# Designing a nanobody against a secreted Puccinia protein

Target, a secreted Puccinia protein or one domain of it: MQFLGISKGSLVVSMYLIVACTANTPYFECSTYPYCVTKDISVSPMKYNFLWATPTLATDTWTCNGALLHACCVHPTGFLNARKHKRPLILDSNQFYNTFQCTEV

Starting nanobody, numbered sequentially along its chain: EVQLVESGGGLVQPGGSLRLSCTASGMIFSRRVMGWYRQAPGNQRELAATISRSGITGYADSVKGRFTISRDKNTVYLQMNSLKPEDTAVYYCHLDLLTDREPDSGYWGQGTQVTVSS

A model of the two together, with the target as the first chain:
């Protein structure tokens, strides 16, 4: 596989910079309601734990810390209300995909 | 300052139709979700329909197939067909701002009464 090949130093530096940038600030687009989520697949139906998505300077663009999954929901989930009452928001997969029309992005 | 003005409510018989409109005045629609919420007496305000700046729509299950949300520049519309007595409520226009992602933030209209009764 020829690649890009290749001058040794240039390739290594380029790959390192790309990996470093993507590993530290994953962005996603969502023009509706963005969230960061964790997914618990050890139960059935699986459950999504909802967390705050951080806005960026770019239009409709959000970020999570690197371990969290990205969700975009057509309907608001009540996350802000849950946080005001100091409760976690946890949805099962039917609520995630059907009730609130969320997708992983 | 953003102001939201609703119109189009009224009294109709079951099976009838109404078209609500909401015009936003003031600066902006960038990065916004607009929507219609409704509140029957004694109940909490609930989502009926939303539309994003890019035109992505969402509907509560109770109204899906009967209501259609659309927008044209600074105005959002809710076409309500096949109305039922349980649709009776005050309908509120809502503009959700970038900084808050939930319906209890942003701007609300004053509400327009929809009554579906024989």
């Amino acid at each position: 596989m020829q690649f890009l090949g290749i001058s040794k130093g240039s390739l290594v530096v380029s790959m390192y910079l790309i990996v470093a940038c993507t590993a530290n600030t994953p962005y996603f687009e969502c023009s509706t309601y963005p969230y960061c989520v964790t997914k618990d697949i050890s139960v059935s139906p699986m459950k999504y734990n909802f967390l705050w998505a951080t806005p960026t300077l770019a239009t409709d663009t959000w970020t999570c810390n690197g371990a969290l999954l990205h969700a975009c929901c057509v309907h608001p989930t009540g996350f802000l209300n849950a946080r005001k009452h100091k409760r976690p928001l946890i949805l099962d997969s039917n609520q995630f995909y059907n009730t609130f029309q969320c997708t992983e992005v | 300052e953003v102001q939201l003005v609703e119109s189009g409510g009224g009294l109709v018989q079951p099976g009838g139709s109404l078209r609500l409109s909401c015009t936003a005045s003031g600066m902006i629609f960038s990065r916004r979700v607009m929507g219609w919420y409704r509140q029957a007496p004694g109940n909490q305000r609930e989502l009926a329909a939303t539309i994003s700046r890019s035109g992505i729509t969402g509907y509560a299950d109770s109204v899906k197939g009967r209501f259609t949300i659309s927008r044209d520049k600074n105005t959002v519309y809710l076409q309500m067909n096949s109305l039922k007595p349980e649709d009776t409520a005050v309908y509120y226009c809502h503009l959700d701002l970038l900084t808050d992602r939930e319906p209890d933030s942003g701007y609300w209209g004053q509400g327009t009464q929809v009554t579906v009764s024989s």

All structures and effects on binding here are computed predictions, not measurements.

## Around the target's Ser31–Tyr33 stretch

Problem 1. How would you describe the impact on binding of the nanobody replacements Arg32→Tyr in CDR1 and Thr50→Val in CDR2?

Solution. Positive, most likely, and this variant becomes the baseline. The starting design cannot be placed reliably on the target. Now Tyr32 grazes target Ser31, and Val50 grazes target Val74. Trading polar side chains for more hydrophobic ones may help, but such faint contacts explain little.

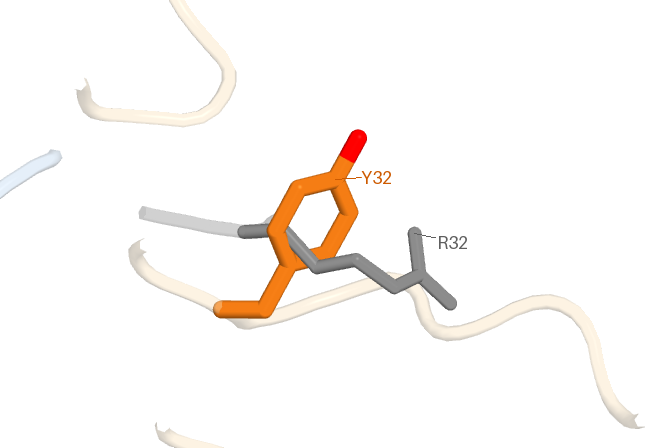
Arg32→Tyr, with no target residue near enough to draw; close-ups show old side chains in gray, new ones in orange and target residues in blue. The close-ups each come from a single predicted structure, whose polar contacts are dashed; the discussion ignores those that don't recur across predictions.

Problem 2. Any binding penalty from Tyr32→His in CDR1 with Asp96→Leu in CDR3?

Solution. Yes, a large predicted penalty, so the baseline stays. Tyr32 only brushes the target, while Asp96 rests against target Tyr33 and hydrogen-bonds to it. Leucine's side chain cannot make that bond, but the variant has no dependable pose, and either replacement could be responsible.

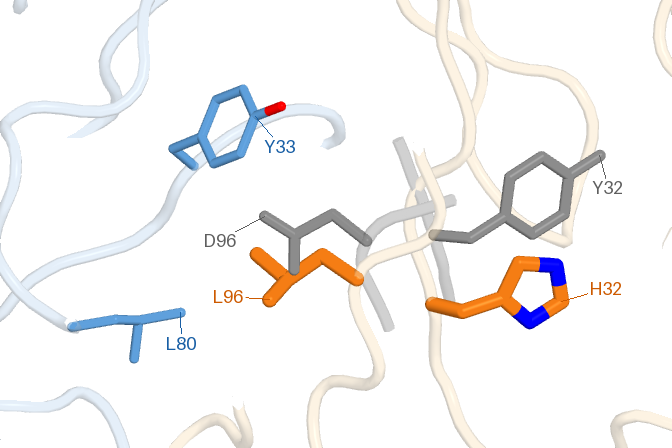
Asp96→Leu and Tyr32→His, with target Tyr33 and Leu80.

Problem 3. Val33→Ile in CDR1 with Tyr59→Pro in CDR2: keep or toss, binding-wise?

Solution. Keep both; predicted binding improves. Ile33 lies against target Thr32 and Tyr33 as valine did, with slightly more hydrocarbon to offer. Where Tyr59 skimmed target His75, Pro59 makes a backbone hydrogen bond to it, perhaps helped by proline's rigidity. Binder Asp104 also gains a salt bridge to target Lys84. The improvement comes despite Ser52 losing its hydrogen bond to target Ser31 and Asp96 largely letting go of target Tyr33.

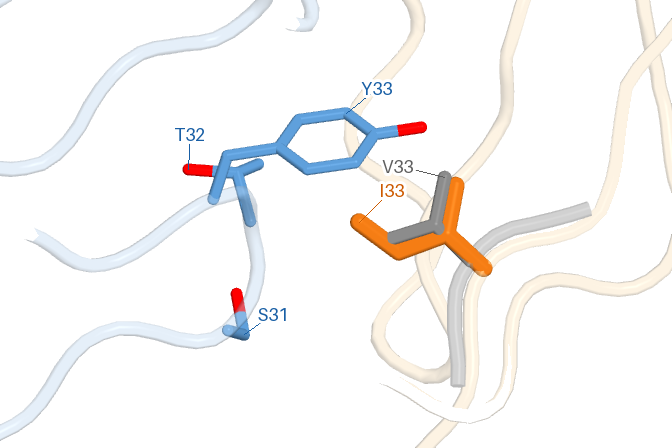
Val33→Ile, with target Ser31, Thr32 and Tyr33.

## CDR3 and the CDR2 loop

Problem 4. What impact on binding would you expect from Asp96→Phe with Glu102→Asp, both in CDR3?

Solution. Positive, most likely, and both join the baseline. Asp96 was hardly touching target Tyr33, whereas Phe96 settles against Leu80 on the target's helix, a natural hydrophobic partner. Residue 102 just grazes that leucine before and after. Elsewhere, Ser52 regains its bond to target Ser31, Leu98 meets target Thr32 and Thr99 meets target Pro55, while Asp100 leaves target Trp52. The ring is a plausible contributor, though it is not tested alone.

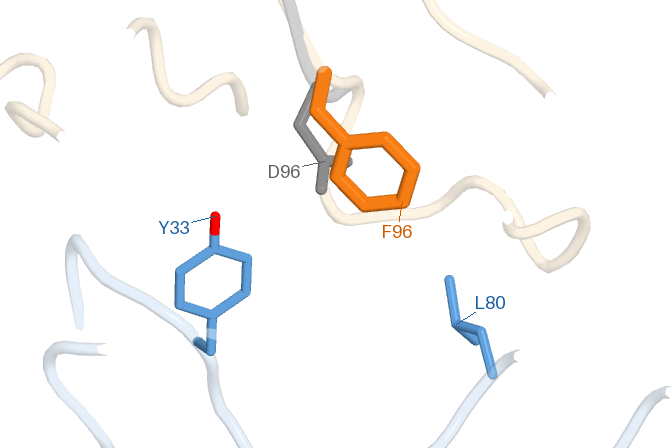
Asp96→Phe, with target Tyr33 and Leu80.

Problem 5. Does Arg53→Ile in CDR2 carry a binding penalty?

Solution. Yes, a heavy one in the prediction, and the baseline stands. Arg53 forms a salt bridge with target Asp60, while the short, uncharged isoleucine finds no lasting partner. Binder Arg31 also loses its contact with target Pro55, suggesting that the bridge helps seat the neighboring loop.

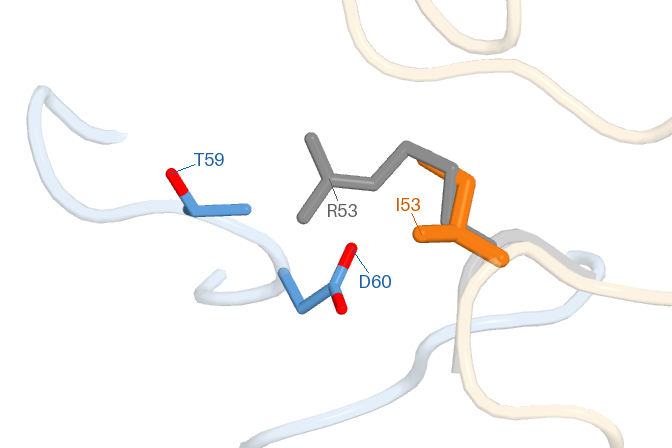
Arg53→Ile, with target Thr59 and Asp60.

Problem 6. Leu97→Asp in CDR3: keep or toss?

Solution. Keep; predicted binding improves, and Asp97 enters the baseline. Neither side chain makes a persistent contact with the target, so the contacts do not explain the gain. An effect on the loop's shape or charge is possible.

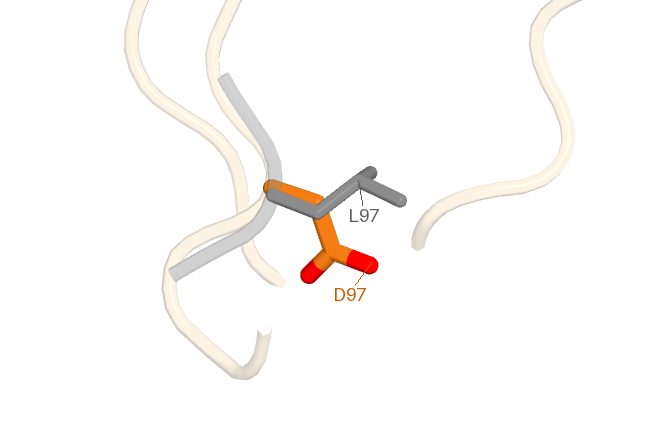
Leu97→Asp, with no target residue near enough to draw.

Problem 7. How would you describe the impact on binding of Arg53→Trp in CDR2 with Asp102→Gln in CDR3?

Solution. Strongly negative, most likely, so neither is adopted. Trp53 gives up the salt bridge to target Asp60 and gains no stable contact. Binder Arg31 slips off target Pro55, and Ser52 parts from target Ser31. Gln102 brushes target Leu80 just as aspartate did. The resemblance to the isoleucine variant points to position 53, where bulk seems no substitute for charge.

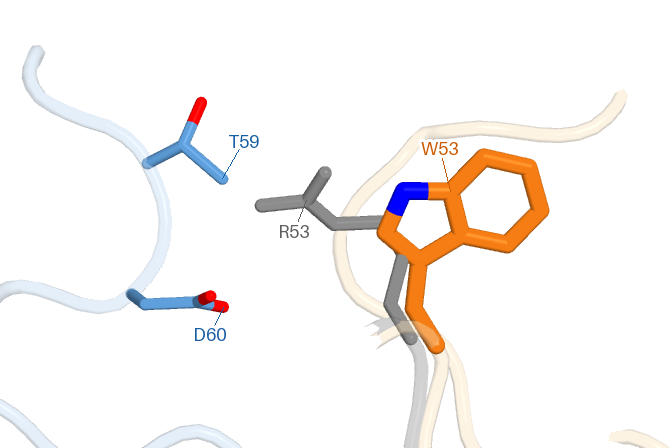
Arg53→Trp, with target Thr59 and Asp60.

Problem 8. Any binding penalty from Ser54→Leu in CDR2 with Asp100→Met in CDR3?

Solution. None is predicted, and no bonus either, so the baseline is unchanged. Ser54 hydrogen-bonds to target Ser31, and Leu54 leans on that residue instead. Both aspartate and methionine at 100 only skim target Leu80. These positions appear tolerant, although opposing effects could cancel.

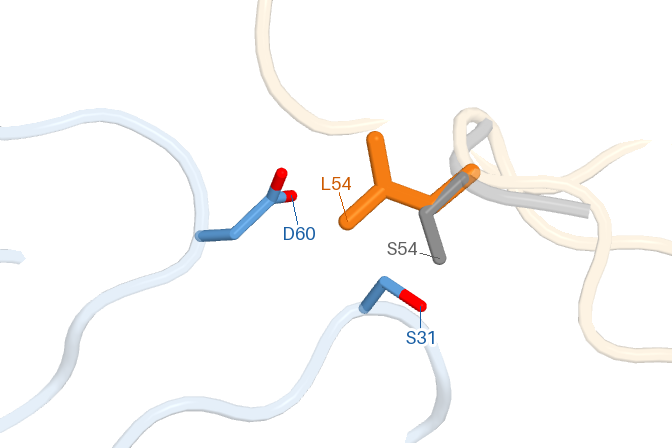
Ser54→Leu, with target Ser31 and Asp60.

## The target's Pro55–Trp62 loop and Leu80–Lys84 helix

Problem 9. Arg31→Lys in CDR1 with Pro103→Ser in CDR3: keep or toss, binding-wise?

Solution. Toss; predicted binding worsens sharply, and no reliable pose remains. In the baseline, Arg31 lies against target Pro55 and Trp62 and hydrogen-bonds to the backbone of target Thr56, Ala58 and Thr61. Lysine preserves the charge but lacks the flat, branched guanidinium group suited to such a network. Pro103 nestles against target Leu80, Asn81 and Lys84, and serine offers less nonpolar surface and less rigidity. Either loss could account for the result.

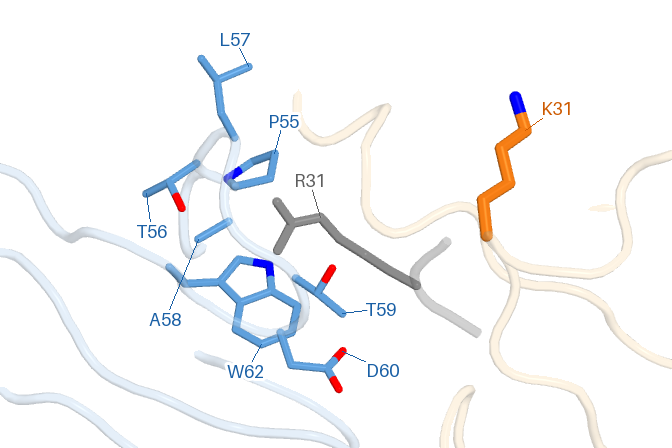
Arg31→Lys, with target residues including Pro55, Thr56, Ala58 and Trp62.

Problem 10. What is the likely impact on binding of Phe96→Leu with Asp100→Leu, both in CDR3?

Solution. Strongly negative, by prediction, and the baseline is retained. Leu96 still meets target Leu80 and adds target Tyr33, while the light touch at position 100 moves from target Leu80 to Trp52. Binder Leu47, Val50 and Pro103 pick up target Pro76, Tyr33 and Arg83, respectively. However, CDR2 loses the Ser52 bond to target Ser31, the Arg53 bridge to target Asp60 and the Gly58 backbone bond to target His75. The nanobody seems to shift, gaining packing that does not repay the lost polar contacts.

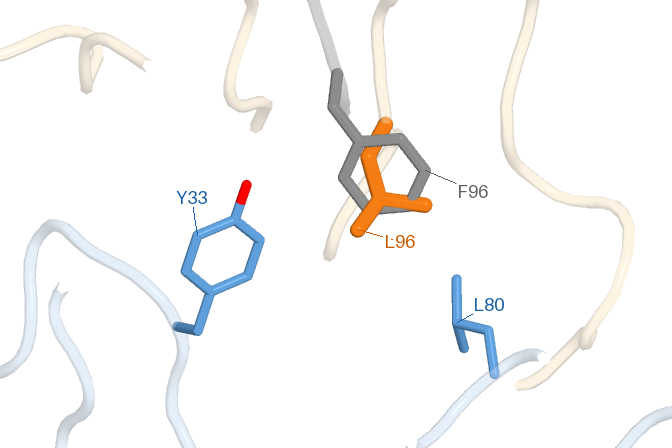
Phe96→Leu, with target Tyr33 and Leu80.

Problem 11. Is there a binding penalty for Arg31→Trp with Tyr32→Ser, both in CDR1?

Solution. Yes, a large one is predicted, and both are dropped. Trp31 rests on target Thr59 and Trp62 but reproduces none of arginine's hydrogen bonds to the loop backbone. Ser32 lacks even tyrosine's faint contact with target Ser31, and the bridge from Arg53 to target Asp60 disappears. Aromatic packing is apparently a poor exchange for the arginine network, though Ser32 may share the blame.

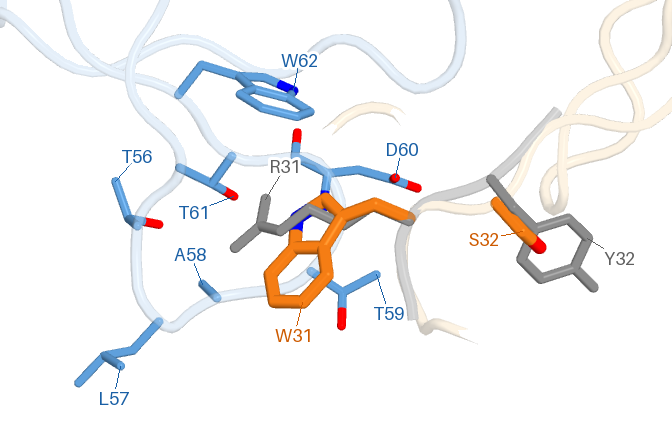
Arg31→Trp and Tyr32→Ser, with the target loop from Thr56 to Trp62.

## Across the CDR1 and CDR2 face

Problem 12. Ile33→Trp in CDR1 with Pro59→Phe in CDR2: keep or toss?

Solution. Toss; predicted binding is far worse, and the variant cannot be positioned with confidence. Ile33 fits against target Thr32 and Tyr33, where tryptophan may be too large. Phenylalanine removes the proline whose backbone bonds to target His75. The two effects cannot be separated.

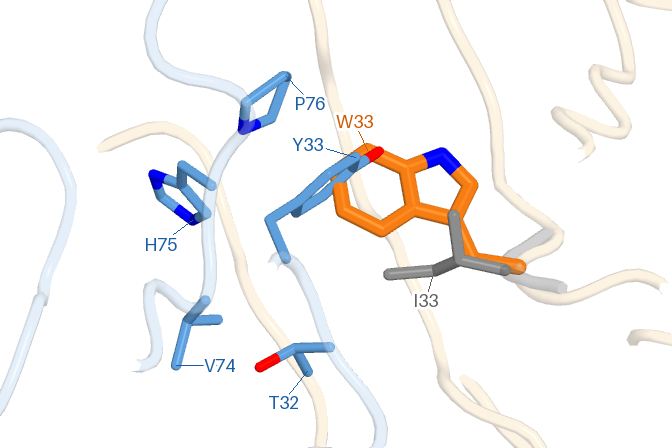
Ile33→Trp laid onto the baseline's pose, with target Thr32, Tyr33, Val74, His75 and Pro76.

Problem 13. How would you describe the impact on binding of Ile33→Leu in CDR1 with Arg53→Leu in CDR2?

Solution. Negative, most likely, so the baseline holds. Leu33 preserves the contacts with target Thr32 and Tyr33, and Phe96 now reaches that tyrosine too. Leu53 loses the bridge to target Asp60 and finds nothing steady in its place, the likelier cause of the decline. The drop is milder than with isoleucine or tryptophan at 53, possibly cushioned by the added packing.

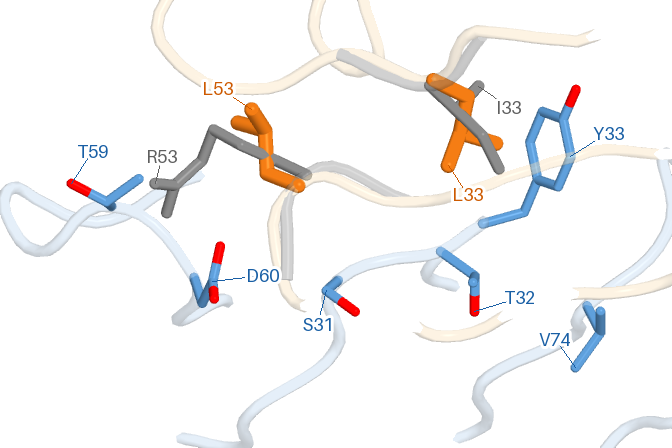
Ile33→Leu and Arg53→Leu, with target residues including Thr32, Tyr33 and Asp60.

Problem 14. Any binding penalty from Arg31→Trp in CDR1 with Thr57→Met in CDR2?

Solution. Yes, a severe predicted penalty, with no trustworthy pose, and neither is kept. Thr57 only grazes target Val74, whereas Arg31 grips the target's Pro55–Trp62 loop. Tryptophan at 31 has now fared badly with different companions, which implicates the missing arginine without clearing Met57.

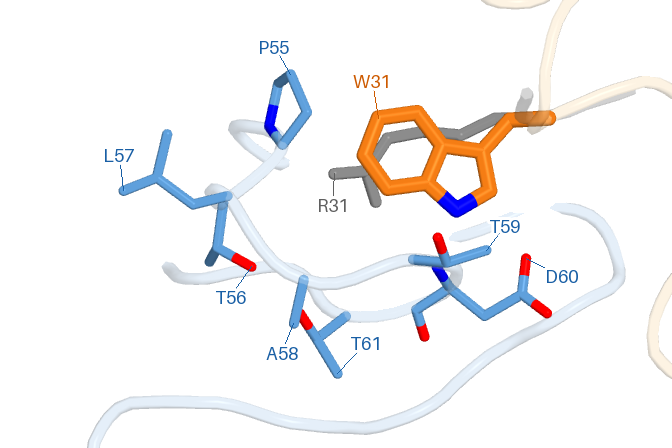
Arg31→Trp laid onto the baseline's pose, with the target loop from Pro55 to Thr61.

## Charged and polar sites across the CDRs

Problem 15. Asp102→Glu with Asp104→Gly, both in CDR3: keep or toss, binding-wise?

Solution. Toss; predicted binding worsens. Glu102 brushes target Leu80 much as aspartate does. Gly104 has no side chain to continue the salt bridge with target Lys84, and neighboring Pro103 loses touch with target Asn81. The acid at 104 probably helps hold this stretch against the helix.

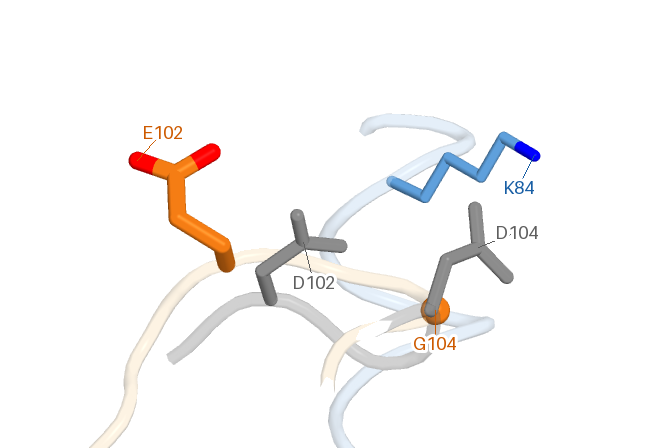
Asp102→Glu and Asp104→Gly, with target Lys84.

Problem 16. What impact on binding would you expect from Arg31→Tyr in CDR1 with Pro103→Thr in CDR3?

Solution. Strongly negative, most likely; the pose becomes uncertain and the baseline stays. Tyrosine's hydroxyl is unlikely to match arginine's bonds to the backbone of target Thr56, Ala58 and Thr61. Threonine lacks the ring that Pro103 presents to the target's helix. Both sites again change together, so neither can be singled out.

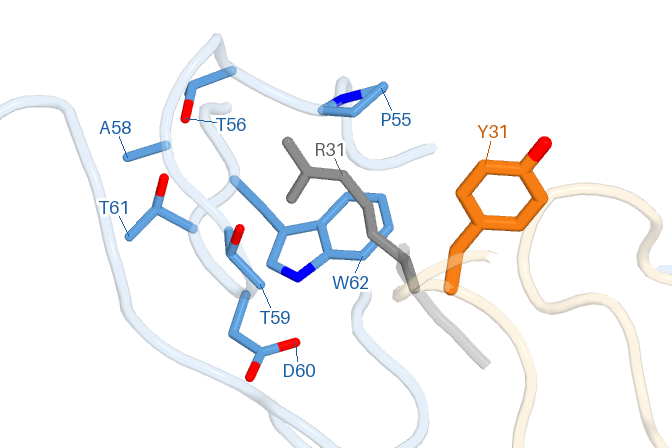
Arg31→Tyr laid onto the baseline's pose, with target residues including Pro55, Thr56, Ala58, Thr61 and Trp62.

Problem 17. Does Arg53→Asp in CDR2 bring a binding penalty?

Solution. Yes, a large one in the prediction, leaving no convincing pose, so arginine stays. The replacement removes the salt bridge and would put a negative charge near target Asp60. Repulsion may compound the loss seen with uncharged residues here.

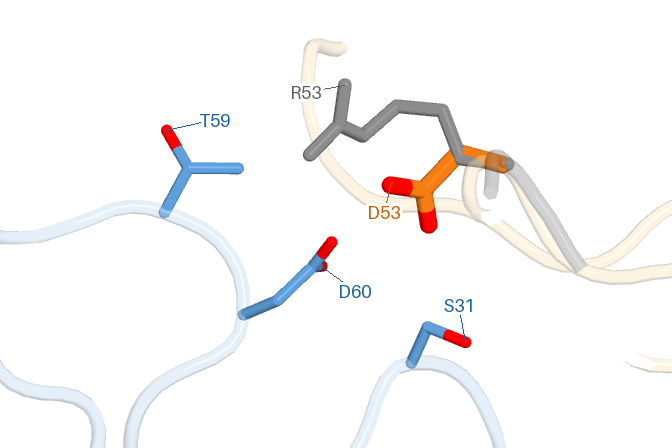
Arg53→Asp laid onto the baseline's pose, with target Ser31, Thr59 and Asp60.

Problem 18. Ser52→Lys in CDR2: keep or toss?

Solution. Toss; predicted binding falls steeply, and the variant has no reliable placement. Ser52 sits against target Ser31 and hydrogen-bonds to it. Variant 3 improved while losing that bond, so the greater difficulty is probably fitting a long, charged side chain into a close space.

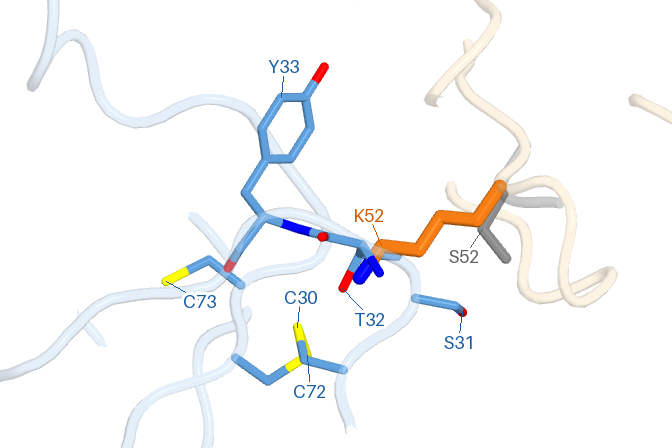
Ser52→Lys laid onto the baseline's pose, with target Cys30, Ser31, Thr32, Tyr33, Cys72 and Cys73.

## The whole interface

The best design is variant 6, which carries Arg32→Tyr, Val33→Ile, Thr50→Val, Tyr59→Pro, Asp96→Phe, Leu97→Asp and Glu102→Asp. Its interface is confidently modelled, and its predicted binding is far better than the starting design's.

Final sequence: EVQLVESGGGLVQPGGSLRLSCTASGMIFSRYIMGWYRQAPGNQRELAAVISRSGITGPADSVKGRFTISRDKNTVYLQMNSLKPEDTAVYYCHLFDLTDRDPDSGYWGQGTQVTVSS

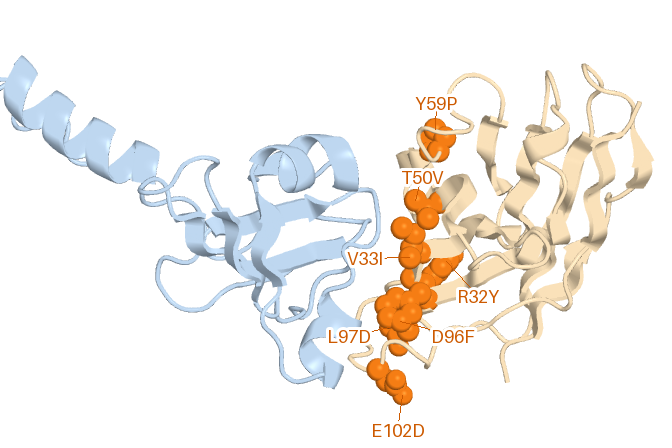
The final complex, with the target in pale blue, the binder in pale orange and side chains that differ from the start as orange spheres.

At the target's Pro55–Trp62 loop, the predictions favor two binder arginines: Arg31 to hydrogen-bond with the backbone and Arg53 to pair with Asp60. Every variant replacing either fares worse, although only position 53 is tested alone. Binder Leu98 and Thr99 add packing against target Trp62, and Arg101 meets target Trp52.

Along the target's Ser31–Tyr33 stretch, they favor a small polar residue at binder position 52 and a medium-sized aliphatic one at 33, with Ile56 and Leu98 against target Thr32. Nearby, binder Val50 covers target Val74, while framework Leu47 and the backbone of Gly58 and Pro59 engage target His75. At the helix, the preferred arrangement is Phe96 against target Leu80, Pro103 along the helical face and Asp104 opposite target Lys84. Aspartate is also favored over leucine at 97, despite having no steady contact.

The predictions argue against replacing either arginine, putting a long charged residue at 52 and, less directly, adding a bulky ring at 33 or removing the acid at 104. Extra hydrophobic contact is best avoided when it costs the salt bridges and hydrogen bonds that appear to hold the nanobody in place.